# A helical minibinder against hexulose-6-phosphate synthase

The target was a bacterial hexulose-6-phosphate synthase, or possibly one domain of it: MSHKHKVTIEKVFAHPIATNIDWKKLASALEHFGAEIDVSNANRAHIKLNDAELTLGLPHHGHELANKEEVTKLRHFLEEQGLTPDSL

The starting design was a 93-residue minibinder: SIFDILDALIRTILKEKDPRRIAKLLEILEKQLKKLNKKLGSKELERFIKQAKKNKRKAEKMAKGEDPDRNGANINVSLNSIRIKLRRIEAAQ

Backbone model:
């Protein structure tokens, strides 16, 4: 059940930085691990985990998180919240 | 030290498979965090205490068969966050 979610989290930590992370799969994995996500009309995701919050810019086109800066922001946030490949 | 006790307790919870035992251990964790917070007085420790209470409720849901994979994963992520941050608090002493 959680294997595909673990793989998705591992992709966030991939080297080199992945630019083909499917947003729907990422949101599902984050929610499985306890995140609450609210997506605004401005293509921004507000991700809450462990009472901390991240605002992530979503792609205007396509289904993938293609911006390296946003992937990096997400990676740092997940490290702070203990949601890393090593912790799964 | 109290930090070593907390770390060992969290590691024990992370290995435990029985949700009833997880809930009991989380109650002990809450008490130990309150003890540390009484000494240090920290907003971050207050947040950990709230997290331990919330995790205990999730373990109780698991014991009833309510969404055990999701509740278990949520507890594990929360506890790993607390363990990492407790070591940072220790290092700042």
């Amino acid at each position: 059940m959680s294997h595909k979610h673990k793989v998705t989290i591992e992709k966030v930590f991939a080297h080199p930085i992945a630019t083909n992370i499917d947003w729907k799969k990422l949101a599902s994995a984050l929610e499985h691990f306890g995140a609450e996500i609210d997506v605004s009309n401005a293509n921004r995701a507000h991700i809450k985990l462990n009472d901390a919050e991240l605002t992530l810019g979503l792609p205007h086109h396509g289904h993938e998180l293609a911006n390296k800066e946003e992937v990096t922001k997400l990676r740092h946030f997940l490290e702070e919240q203990g949601l890393t490949p090593d912790s799964l | 030290s109290i930090f070593d006790i907390l770390d060992a307790l969290i590691r024990t919870i992370l290995k435990e498979k029985d949700p009833r035992r997880i809930a009991k251990l989380l109650e002990i964790l809450e008490k130990q965090l309150k003890k540390l917070n009484k000494k240090l007085g920290s907003k971050e420790l207050e947040r950990f205490i709230k997290q331990a209470k919330k995790n205990k409720r999730k373990a109780e849901k698991m014991a009833k068969g309510e969404d055990p994979d999701r509740n278990g994963a949520n507890i594990n992520v929360s506890l790993n966050s607390i363990r990492i941050k407790l070591r940072r608090i220790e290092a700042a002493q």

The site spanned the end of one target helix (E31 to F33) and the following G34, a second stretch from E80 to S87, and the N-terminal M1. The binder faced it mainly with helix 4, setting A73 and V77 against the target's F33, with polar residues on either side. Every structure and binding outcome here was predicted by computation, and none was measured.

Each trial made one mutation in the working design, the best design up to that point, and was compared with it.

## The target's E80 and N50 regions

Trial 1 made K85E in helix 4, where the lysine grazed the target's E80 and Q81. The mutation made for a worse predicted binder, and the variant could not be placed reliably on the target. Reversing the charge probably set two carboxylates against each other, since even loosely neighbouring residues feel one another's charge. K85 stayed.

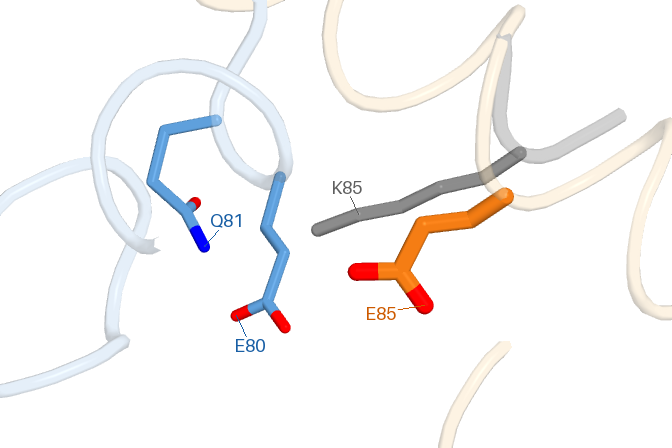
K85E beside the target's E80 and Q81, with the old side chain in gray, the new one in orange and target residues in blue. Here and below, any dashes link polar atoms that lie close in one sampled model; only those that persist from model to model count as bonds in the text.

Trial 2 made Q51R in helix 3, where the glutamine only brushed the target's N50. The predicted affinity exceeded that of the working design. The arginine lay against N50, hydrogen-bonded to it and formed a salt bridge with the target's D51. Elsewhere, binder S81 gained contact with N50, while binder N80 lost the target's S87. A long, charged hydrogen-bond donor apparently suited this polar, acidic loop, and Q51R was carried forward.

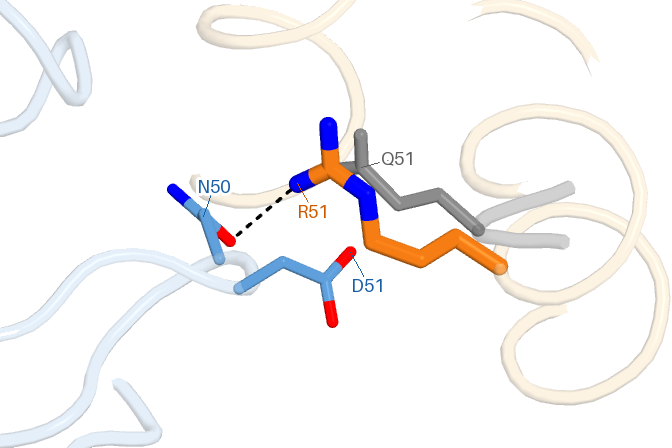
Q51R with the target's N50 and D51.

## The helix end at H32 and F33

Trial 3 made A73F in helix 4, replacing an alanine that rested on the target's F33. The mutation seemed to disfavor complex formation strongly, and no dependable binding arrangement emerged. Alanine lets a helix approach a surface closely, and there was probably no room for an aromatic ring. The alanine was retained.

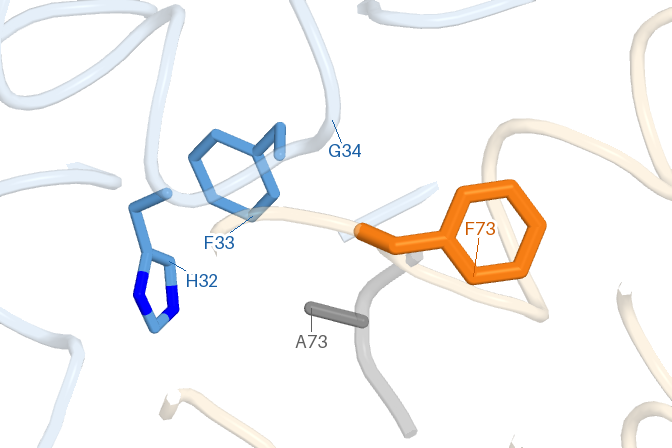
A73F, laid onto the earlier design's pose, with the target's H32, F33 and G34.

Trial 4 made R70K, also in helix 4. The arginine had hydrogen-bonded to the backbone of the target's E31. The mutation kept predicted affinity about the same. The lysine lacked that bond but leaned on the target's H32, and binder D69 gained a hydrogen bond to the backbone of the target's M1. These exchanges may have balanced out, and the working design kept R70.

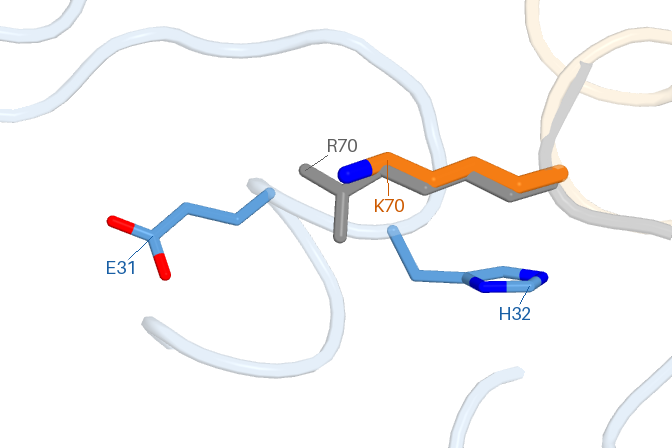
R70K with the target's E31 and H32.

## Helix 4 between the target's N50 and Q81

Trial 5 made S81L, at a binder serine that touched the target's N50 and Q81. This gave a worse predicted binder, whose position on the target was uncertain. Leucine is branched and cannot hydrogen-bond through its side chain, so it was probably a poor match for a spot between two amides. It was not adopted.

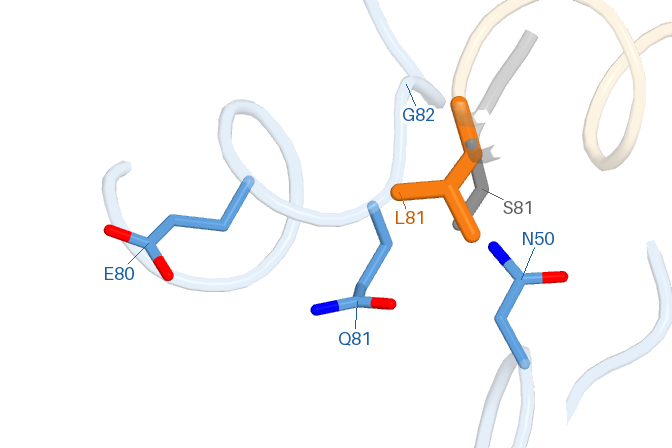
S81L among the target's N50, E80, Q81 and G82.

Trial 6 made I84V, where the isoleucine lightly touched the target's E79 and G82. The computed affinity trailed that of the working design, and no trustworthy pose was found. Such faint contacts explained little, although valine, one carbon shorter, may have given less cover to the target or less support to the helix. I84 remained.

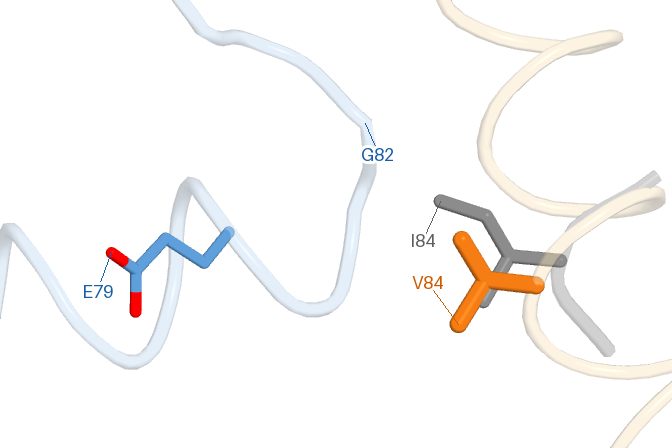
I84V near the target's E79 and G82.

Trial 7 made S78A, removing the hydroxyl from a serine just within reach of the target's N50. In the prediction, the mutation disfavored complex formation. The alanine still grazed N50, but the hydrogen bond from binder R51 moved from that residue's side chain to its backbone. The hydroxyl may have helped organize this polar cluster without forming a steady bond to the target itself. The serine was kept.

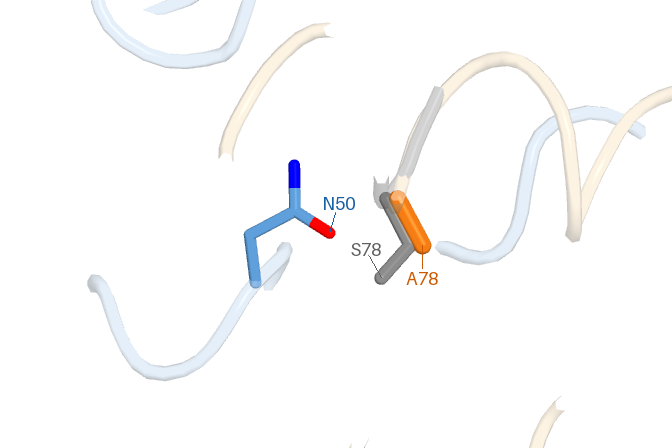
S78A beside the target's N50.

## Helix 2 and the middle of helix 4

Trial 8 made L29F in helix 2, at a leucine with no lasting contact with the target. Predicted affinity was essentially unchanged. The phenylalanine made no lasting contact either, so the position probably lay too far from the site for this hydrophobic exchange to matter. It was not carried forward.

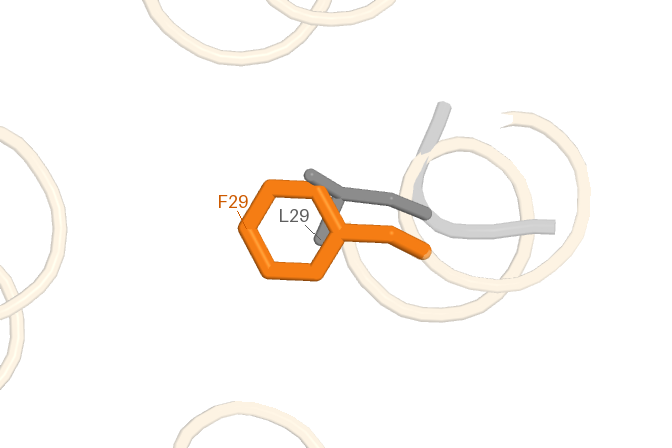
L29F, with no target residue close enough to be drawn.

Trial 9 made V77F in helix 4. The valine nestled against three hydrophobic target residues, F33, L49 and L83. The mutation made for a far worse predicted binder, with no reliable placement on the target. Valine likely filled the available space already, so a ring would have pushed the helix away. A hydrophobic patch selects for shape as well as chemistry, and V77 stayed.

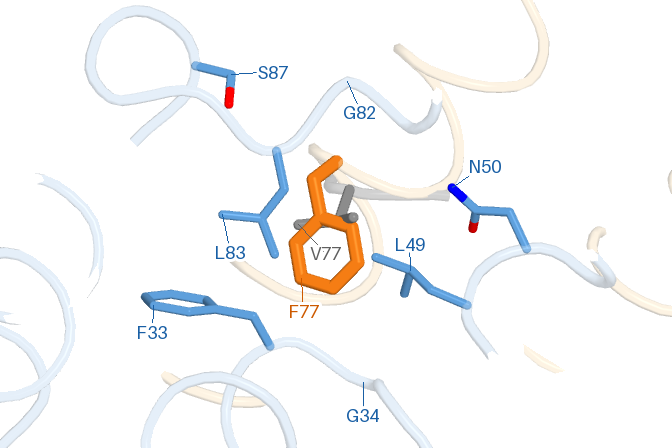
V77F with the target's F33, G34, L49, N50, G82, L83 and S87.

Trial 10 made N80T, where the binder's asparagine lay over the target's G82. The expected affinity roughly equalled that of the working design. Threonine covered the same glycine, suggesting that this contact did not need an amide. The salt bridge between binder R88 and target E80 disappeared without an evident net cost. The working design kept its asparagine.

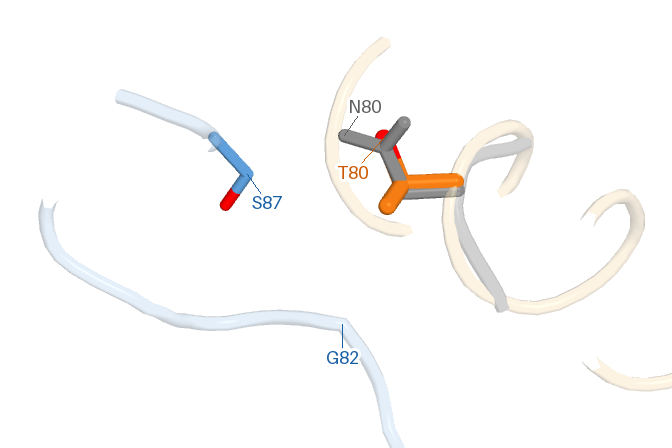
N80T with the target's G82 and S87.

## Charged binder residues around the rim

Trial 11 made R51K. The binder's arginine had lain against the target's N50, hydrogen-bonded to it and paired with the target's D51. Relative to the working design, the mutation seemed to disfavor complex formation, and the modelled pose was unreliable. Positive charge alone was apparently insufficient. Arginine's flat guanidinium group reaches farther and donates hydrogen bonds in more directions than lysine's amine, which may have let it serve both partners. R51 was retained.

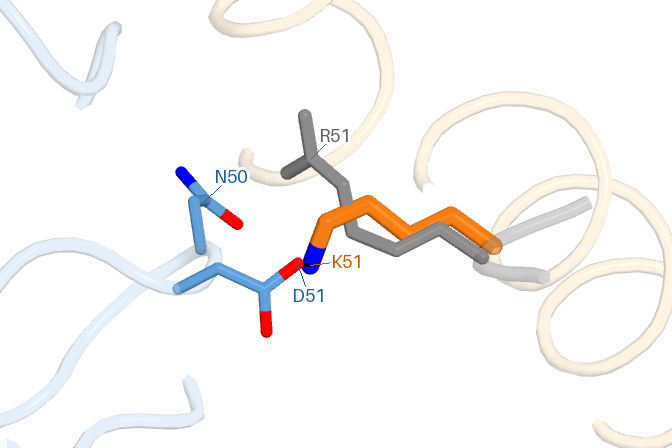
R51K with the target's N50 and D51.

Trial 12 made R88K near the end of helix 4, where the arginine formed a salt bridge with the target's E80. This left predicted affinity about where it was, although the lysine made no persistent target contact. As in trial 10, the bridge appeared dispensable, perhaps because water competes well for charges at the edge of an interface. R88 stayed in place.

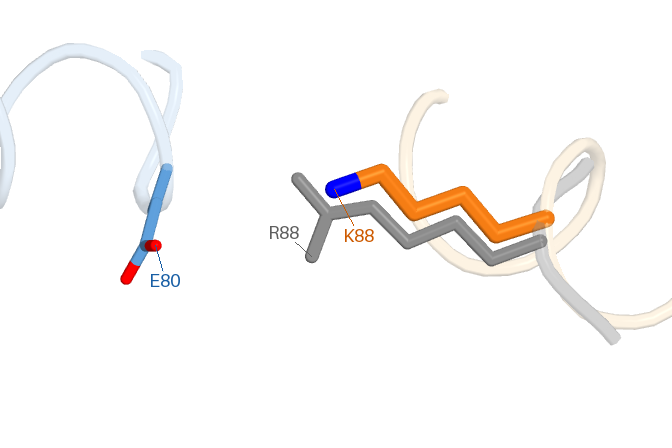
R88K near the target's E80.

Trial 13 made D69E in helix 4, where the aspartate rested against the target's M1. The result was a predicted binder of about the same strength. Glutamate kept that contact and added hydrogen bonds to the backbone of the target's M1 and S2. Chain ends are often mobile, so the cost of holding this one still may have offset the new bonds. The mutation was not adopted.

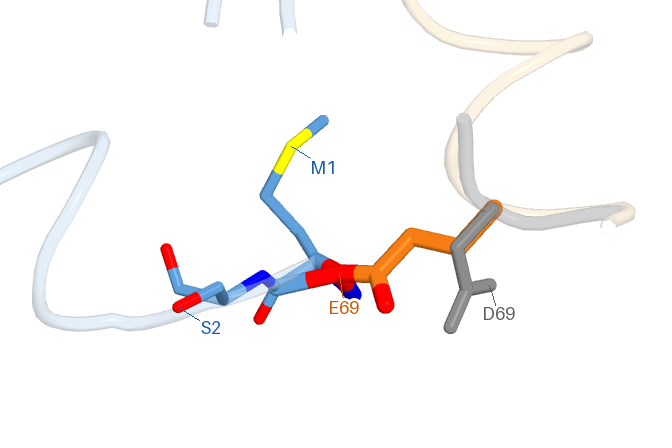
D69E with the target's M1 and S2.

Trial 14 made R51W, again replacing the binder arginine that engaged the target's N50 and D51. The predicted affinity fell far short of the working design's, and the variant found no convincing pose. Tryptophan is flat and can donate a hydrogen bond, but it is bulky and uncharged. Together with glutamine and lysine, it suggested that this loop favored arginine's combination of reach, charge and multiple donors. The arginine stayed.

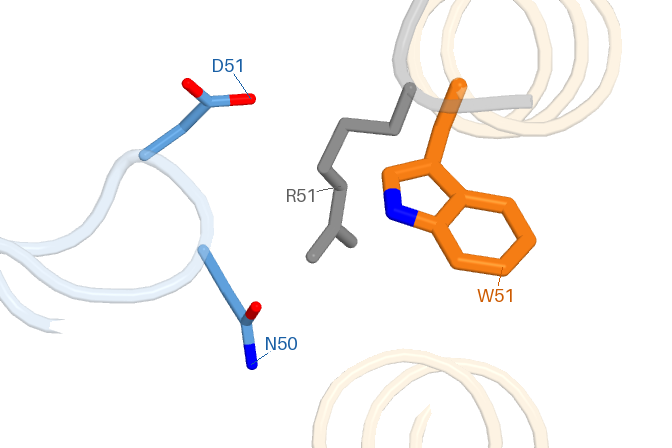
R51W with the target's N50 and D51.

Trial 15 made D69W, at the binder aspartate next to the target's M1. The mutation was predicted to disfavor complex formation, and the binder's placement became uncertain. Since aspartate and glutamate had fared alike, the position seemed to tolerate a little extra length, but not a large ring in place of the acid. D69 was kept.

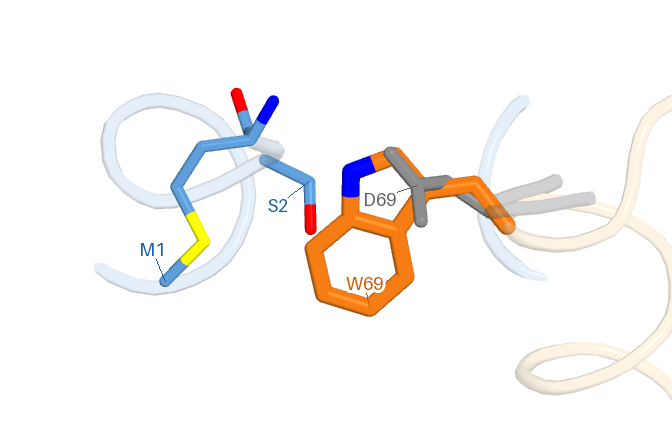
D69W with the target's M1 and S2.

## The central face of helix 4

Trial 16 made S81N, at the binder serine lying between the target's N50 and Q81. The mutation raised predicted affinity. Asparagine preserved both contacts and added hydrogen bonds to the target's Q81 and to the backbone of its E80. Leucine, of similar size, had fared worse than serine, so the gain probably came from the amide's ability to donate and accept hydrogen bonds. S81N joined Q51R in the working design.

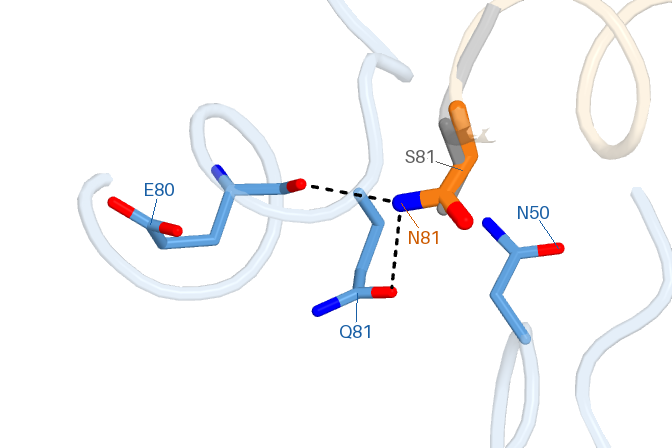
S81N with the target's N50, E80 and Q81.

Trial 17 made A73L, where the alanine now sat against both H32 and F33 of the target. This made for a far worse predicted binder. Leucine touched F33 but no longer H32. Binder V77 also lost its contact with F33, and binder R51 lost its salt bridge to target D51. As with phenylalanine, the extra bulk likely prevented close seating, and here the disturbance reached as far as helix 3. A73 remained.

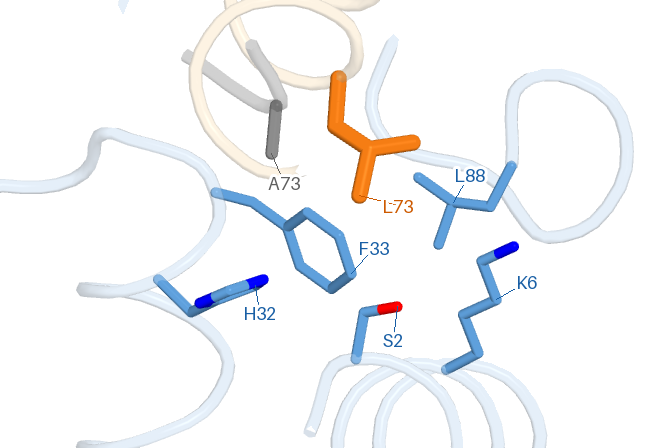
A73L with the target's S2, K6, H32, F33 and L88.

Trial 18 made N74Q. The binder's asparagine had hydrogen-bonded to the backbone of the target's G34. The predicted affinity far exceeded that of the working design. Glutamine bonded instead to the backbone of the target's H32 and lay along F33 and G34. Carbonyls at a helix's C-terminal end often lack partners, and the extra methylene probably let the amide reach one while adding surface contact. N74Q was carried forward.

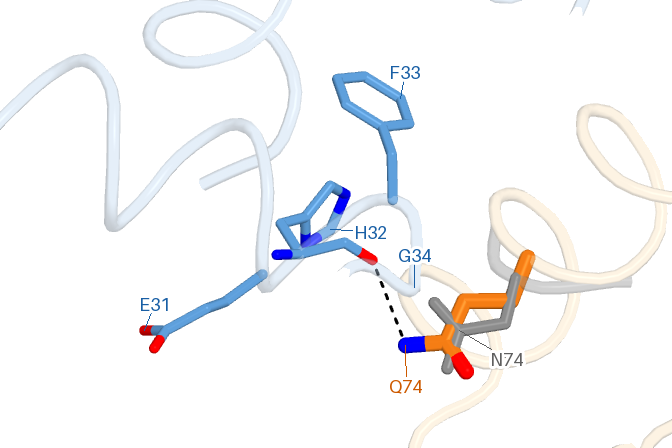
N74Q with the target's E31, H32, F33 and G34.

## The interface as a whole

The best design combined Q51R, S81N and N74Q. It was predicted to bind far better than the starting design, and its interface was modelled with confidence.

Its sequence was: SIFDILDALIRTILKEKDPRRIAKLLEILEKQLKKLNKKLGSKELERFIKRAKKNKRKAEKMAKGEDPDRNGAQINVSLNNIRIKLRRIEAAQ

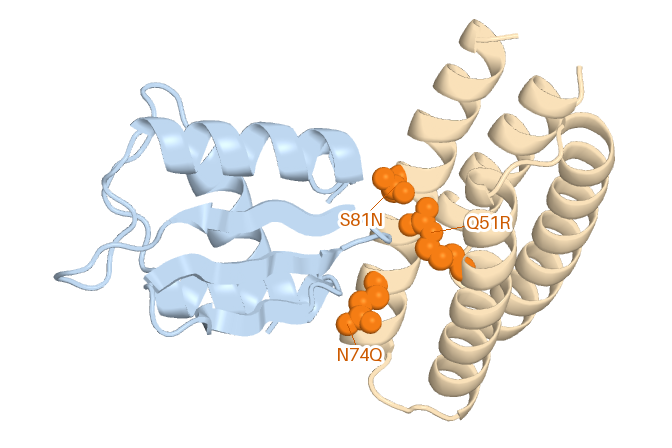
The whole final complex, with the target in pale blue, the binder in pale orange and the side chains that differ from the start as orange spheres.

The predictions favored a compact hydrophobic center on helix 4: alanine at binder position 73 against the target's H32 and F33, and valine at 77 against its F33, L49 and L83. Every enlargement tried at these two positions carried a large predicted penalty.

Around that center, they favored polar side chains with the reach to meet specific partners. Glutamine at binder position 74 served the target's H32 backbone, asparagine at 81 served its Q81 and E80 backbone, and arginine at 51 served its N50 and D51. Binder R47 also touched that aspartate, but was never varied. Binder S78, I84 and K85 were best left as they were, despite their light contacts.

Conservative swaps at binder positions 69, 70, 80 and 88 made little predicted difference, even when hydrogen bonds or a salt bridge came or went. The changes to avoid, by these predictions, were added bulk in the center, leucine at binder position 81, lysine at 51, tryptophan at 51 or 69, and a negative charge at 85 beside the target's E80.